Biochemist: This site on an effector protein from Agaricomycetes incertae sedis mixes greasy helical side chains, a strand, and loops rich in polar and charged groups. How does a nanobody cover the greasy parts while replacing the hydrogen bonds that the polar parts make with water?

The target is: MFSLTSSQAKSEMPPKSKSNPQELVKAFVNIAPAATYTFDGDRDSDSAQLCRRERGKPEQCIQVSMQAKKLFETMQNMGYFCQLPFDPSQTHMECTRISK

The starting nanobody is: EVQLVESGGGVVQPGGSLRLSCAASGFTFDIYTMHWVRQAPGKGPEWVSSINSDGDSTLYADSVKGRFTISRDNSKNTLYLQMNSLRPEDTALYYCARTLQVYTRGRWVNPDFDYSSQGTLVTVSS

Folding the sequences together gives this model.
Amino acid sequence: MFSLTSSQAKSEMPPKSKSNPQELVKAFVNIAPAATYTFDGDRDSDSAQLCRRERGKPEQCIQVSMQAKKLFETMQNMGYFCQLPFDPSQTHMECTRISK
Amino acid sequence: EVQLVESGGGVVQPGGSLRLSCAASGFTFDIYTMHWVRQAPGKGPEWVSSINSDGDSTLYADSVKGRFTISRDNSKNTLYLQMNSLRPEDTALYYCARTLQVYTRGRWVNPDFDYSSQGTLVTVSS
């Protein structure tokens, strides 16, 4: 199977927030299930930003059409433990996979 | 199982038209950015066109602008490429590919294709 790099398809098309948001979250976290995920979103907003944090890689994020409350529930349903960070100046949630 | 299956390739004279289809199954089609890529005999792959997940934004390589049109029908899980005014240099294996677009370092990028199809041959000859 030959593969192309992102440099050959370097489109500047932002994704639409109306995509299947739960399937988008699932696809995004399944790429690197062991990574730390963070999200931040206005409580009243219809969208949230979910970011993947992996050591040695730039942070990668998606925009999802769901409220932060729903994103929290979605991450927990996939086996992630989500909490606020120890640093009180930080308002994002941090989610890690519960080890089995 | 993720599948992308193309059809519509064939032999056509210069100036002719073809419409390629790429049927998707085994995954949620409408969350992915879709792409057409071609590989001419003896050459490396060349990006042709891209379309975002909702189908309302498209990009084209300069070599095909004005002649090719990418589209998708999310209700049918199908990606299309309408190719008009075909030239001999368009002869190539055409395949489709998907990416999950992400935001990194202040911009939206398409990471490496996580799946691509086998391809359908288009031959443009007199």

Structural biologist: All the structures and binding outcomes here are computed, not measured. In each round, mutations go into the best design so far, the template.

Biochemist: What does V102Y do?

Structural biologist: It underperforms in silico. Binder Val102 sits against target Phe28 and Gln60, and with tyrosine there is no reliable pose. The space between helix and strand may be too tight for a ring.

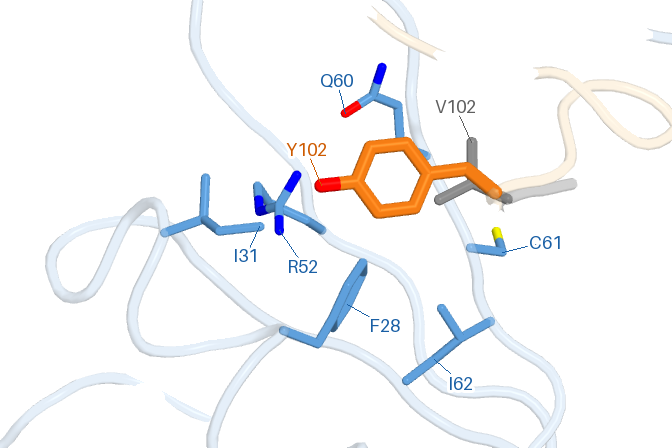
V102Y near target Phe28 and Gln60, with the old side chain gray, the new one orange and target residues blue. Throughout, dashed lines are the polar contacts of just the one model drawn; some don't hold up in repeat predictions, and the text doesn't count them.

Biochemist: And S53T+D54R?

Structural biologist: Predicted binding is weaker. Binder Ser53 grazes target Lys16, and Asp54 rests against that lysine. The variant's placement is uncertain, but arginine could bring charge repulsion.

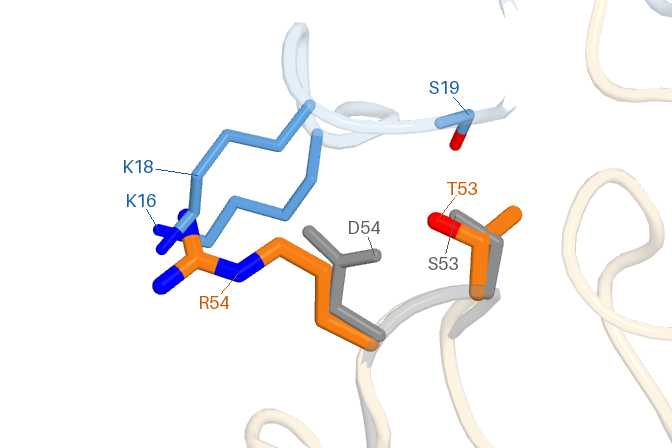
S53T+D54R overlaid on the template's pose, near target Lys16, Lys18 and Ser19.

Biochemist: What about S50T+P111K?

Structural biologist: A predicted loss. Binder Ser50 and Pro111 only brush target Met13 and Ser6, respectively, so their contacts don't explain it.

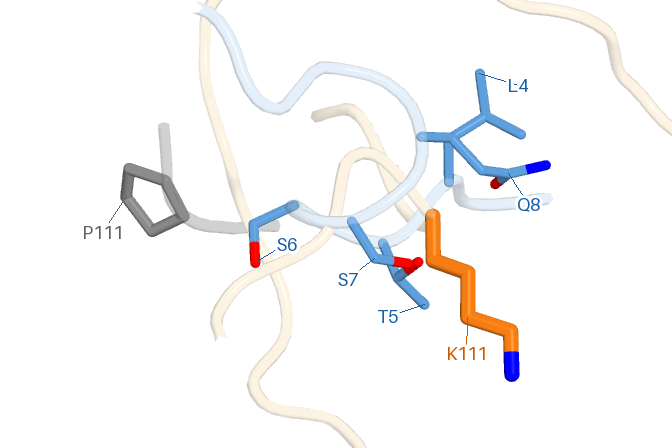
P111K overlaid on the template's pose, near target Thr5, Ser6 and Ser7.

Biochemist: How does D54N+S57Y+L100I fare?

Structural biologist: The modelled interaction gets weaker, with no dependable pose. Binder Asp54 meets target Lys16, Ser57 meets target Met13, and Leu100 nestles among the target's helical Leu24, Ala27, Phe28 and Ile31. Lost charge, added bulk or altered branching could each be responsible.

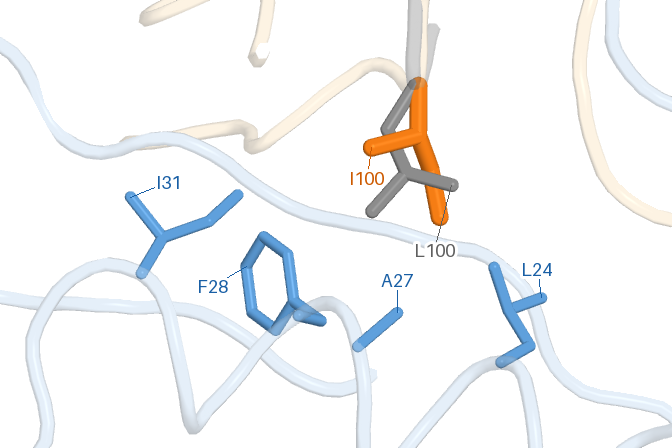
L100I overlaid on the template's pose, against target Leu24, Ala27, Phe28 and Ile31.

Biochemist: And D54Y+P111N?

Structural biologist: It is expected to reduce affinity. The binder gives up an acid beside target Lys16 and a rigid proline near target Ser6. Either might matter, and the new contacts are unresolved.

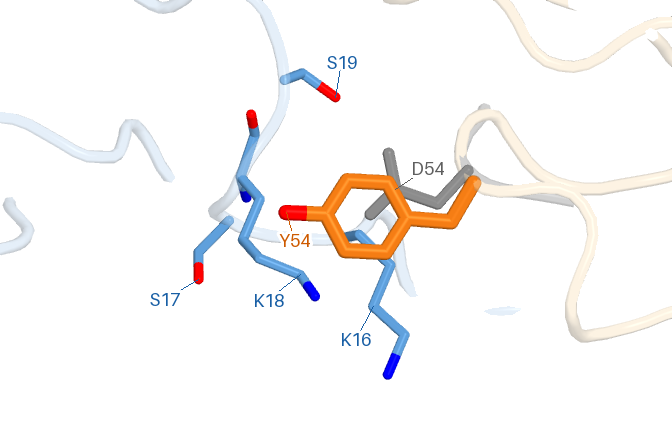
D54Y overlaid on the template's pose, near target Lys16 and Ser17.

Biochemist: What happens with Y32L+N110S?

Structural biologist: That pair underperforms in silico. Binder Tyr32 hardly reaches target Ala27, and Asn110 just skims target Ser6 and Ala9. Such faint contacts offer no clear reason.

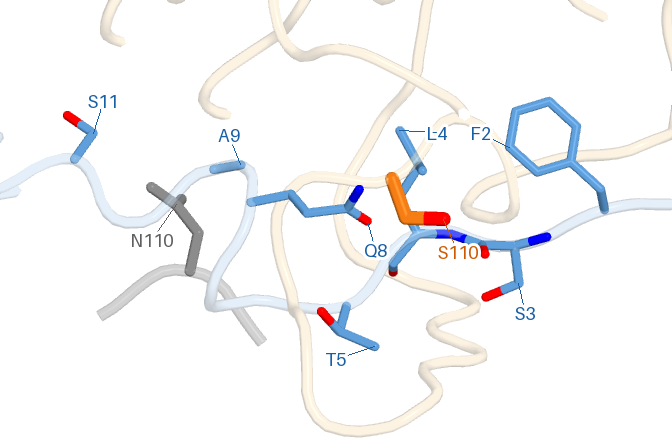
N110S overlaid on the template's pose, near target Gln8, Ala9 and Ser11.

Biochemist: And D54Y+Q101F+F113M?

Structural biologist: Predicted binding is weaker, so the starting design remains the template. Binder Gln101 hydrogen-bonds to the backbone of target Met13, which a phenylalanine side chain cannot do. The acid by target Lys16 and the ring on target Leu4 also go, and without a trustworthy pose the cause stays open.

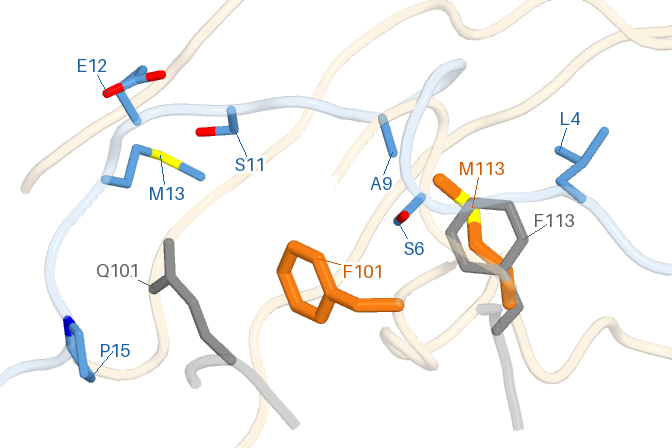
Q101F+F113M overlaid on the template's pose, near target Leu4, Met13 and Pro15.

Biochemist: What does R105E do?

Structural biologist: It outperforms the template in silico and is carried forward. Arginine and glutamate both lie against target Pro58, so the contact itself doesn't explain the gain. Negative charge may suit the surroundings, which include target Lys57.

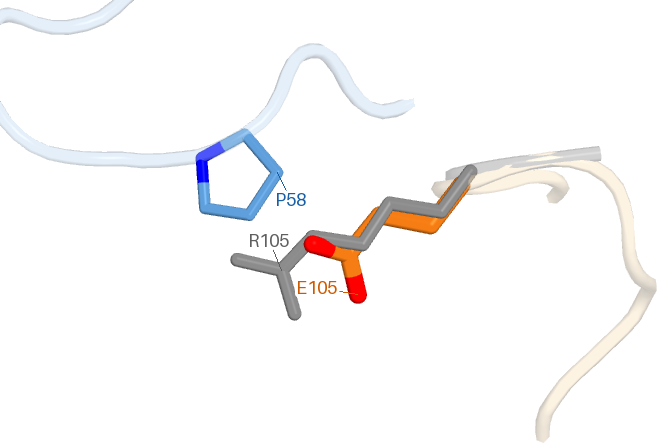
R105E beside target Pro58.

Biochemist: How about L100V?

Structural biologist: A large predicted loss. Binder Leu100 spans target Leu24, Ala27, Phe28 and Ile31, whereas the valine variant cannot be placed with confidence. Valine is shorter and, like the earlier isoleucine, branches next to the backbone, so this patch probably favors leucine's shape.

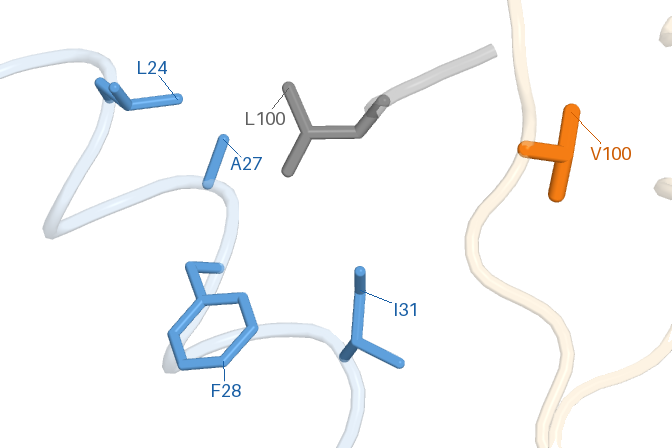
L100V overlaid on the template's pose, against target Leu24, Ala27, Phe28 and Ile31.

Biochemist: And S57R+T104Y?

Structural biologist: The modelled interaction gets much weaker. Binder Ser57 lightly touches target Met13 and Pro14, while Thr104 hydrogen-bonds to the target's Glu59 backbone and leans on its Gln60. Both replacements are much bulkier and may crowd the interface, though their positions are uncertain.

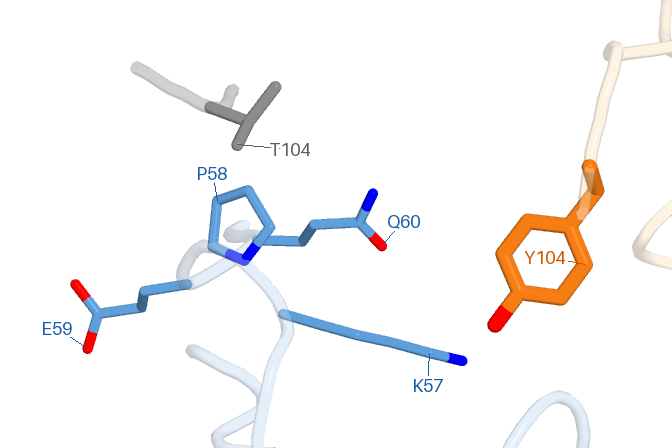
T104Y overlaid on the template's pose, near target Glu59 and Gln60.

Biochemist: What comes of D30L?

Structural biologist: Predicted binding is far weaker. Binder Asp30 hydrogen-bonds to target Ser19 and Asn20. Leucine's side chain has no polar group to offer them, which plausibly explains why no convincing pose emerges.

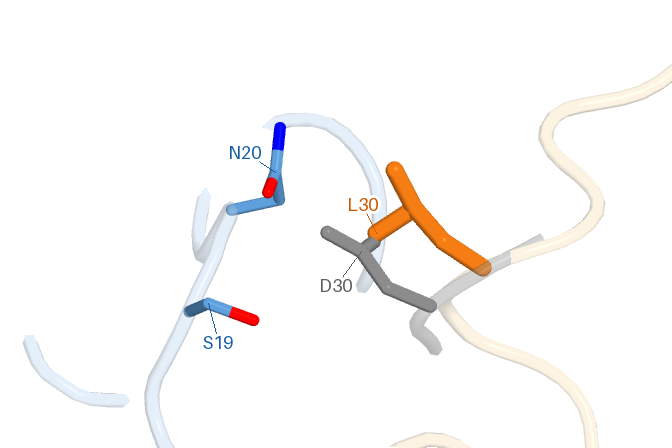
D30L beside target Ser19 and Asn20.

Biochemist: And Y32L+T104P?

Structural biologist: It is expected to reduce affinity sharply, and the pose is unreliable. Binder Tyr32 has little contact with target Ala27, so suspicion falls on losing Thr104's bond to the target Glu59 backbone. Proline has neither a hydroxyl nor a backbone NH. Still, neither mutation is tested alone.

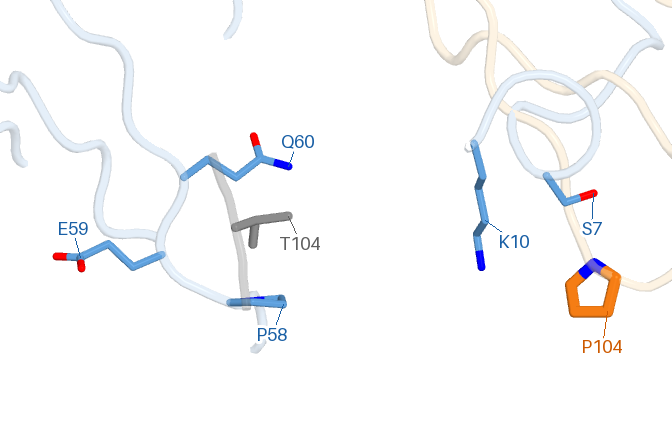
T104P overlaid on the template's pose, near target Pro58, Glu59 and Gln60.

Biochemist: What about Q101P+F113I?

Structural biologist: A predicted gain, and both mutations join the template. Binder position 101 trades its hydrogen bond to the target's Met13 backbone for packing against target Met13 and Pro15. Binder Ile113 reaches target Phe2 as well as Leu4, where phenylalanine met only Leu4. Proline may stiffen the loop and isoleucine may fit better, but the credit can't be divided.

Other contacts shift too. Target Leu4 now meets binder His35 instead of Val37 and Pro45. Binder Val37 picks up target Phe2, binder Ile31 picks up target Ser17, and binder Asp56 stops packing against target Lys16.

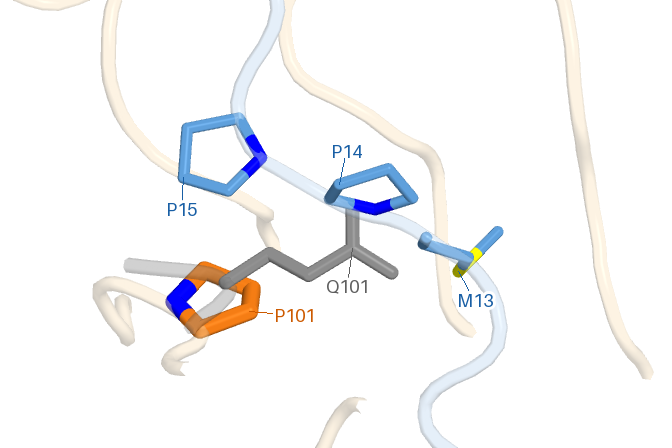
Q101P beside target Met13, Pro14 and Pro15.

Biochemist: How does D30S+S53I+L59I fare?

Structural biologist: Predicted binding is far stronger, making this the new template. Binder Ser30 keeps the hydrogen bond to target Asn20, though not to Ser19. Set beside the leucine result, that suggests polarity matters more there than charge. Binder Ile53 exchanges serine's bond to the target's Lys16 backbone for nonpolar contact with its Pro15. Binder Ile59 lies against target Gln8, where leucine lay against Lys10 and Met13.

Elsewhere, binder Thr33 gains a hydrogen bond and packing with target Glu12, and Trp47 reaches target Ser6. Binder Thr28 loses its bond to target Glu23, and binder Ile31 leaves target Ser17 and Glu23. The gain may reflect this broader resettling, and no single mutation can claim it.

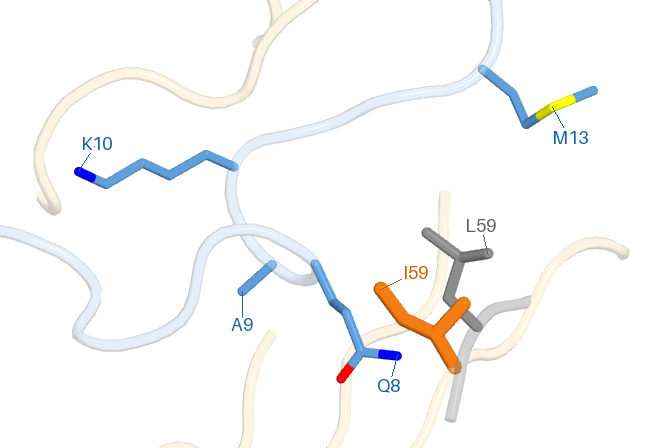
L59I near target Gln8, Lys10 and Met13.

Biochemist: And I59N+W108H?

Structural biologist: It underperforms badly in silico, with no credible pose. Binder Trp108 covers target Glu12, Pro14 and Pro15 and pairs backbones with that glutamate. Histidine offers less surface, while asparagine removes the hydrophobic side chain against target Gln8. Either could contribute.

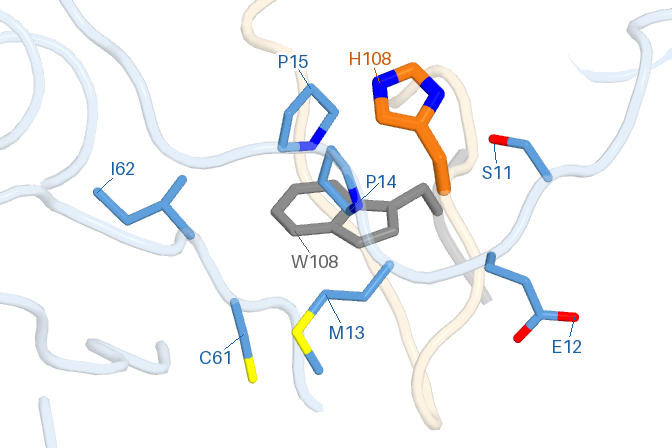
W108H near target Glu12, Pro14 and Pro15.

Biochemist: What does H35Y+Y103W+D112I do?

Structural biologist: The modelled interaction gets much weaker. In the template, binder His35 touches target Leu4, Tyr103 pairs backbones with target Cys61, and Asp112 hydrogen-bonds to target Ser3. The new arrangement is uncertain, but larger rings may crowd their partners, and isoleucine lacks aspartate's polar group.

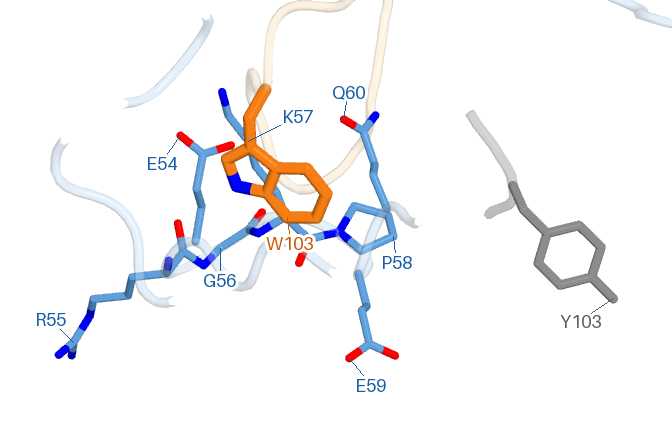
Y103W overlaid on the template's pose, near target Pro58, Glu59 and Gln60.

Biochemist: Which design comes out best overall?

Structural biologist: The one carrying D30S+S53I+L59I+Q101P+R105E+F113I. Its predicted binding is far stronger than the starting design's, and its interface is modelled with confidence.

Its sequence is: EVQLVESGGGVVQPGGSLRLSCAASGFTFSIYTMHWVRQAPGKGPEWVSSINIDGDSTIYADSVKGRFTISRDNSKNTLYLQMNSLRPEDTALYYCARTLPVYTEGRWVNPDIDYSSQGTLVTVSS

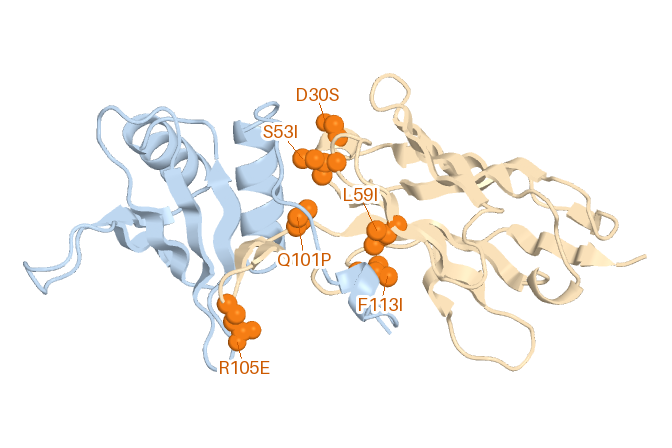
The final complex, with the target pale blue, the binder pale orange and side chains that differ from the start as orange spheres.

Biochemist: So what does this target want from a binder?

Structural biologist: The predictions favor closely fitted hydrophobic side chains: binder Leu100 on the target helix, and Val102 between target Phe28 and Gln60. They also favor a small hydrogen-bonding residue at binder position 30, facing target Asn20, and glutamate over arginine at 105. Single mutations inform each of these preferences.

Evidence from combined mutations is less direct. It favors binder Ile53, Pro101 and Trp108 along the target loop from Glu12 to Pro15, Ile59 by target Gln8, and Ile113 on target Phe2 and Leu4. Around that packing, it supports keeping binder Asp54 near target Lys16, Asp112 at target Ser3, and Tyr103 and Thr104 bonded to the target backbone at Cys61 and Glu59.

The predictions argue against branching next to the backbone at binder position 100, a large ring at 102 and a greasy side chain at 30, and more tentatively against replacing Asp54, Thr104 or Trp108.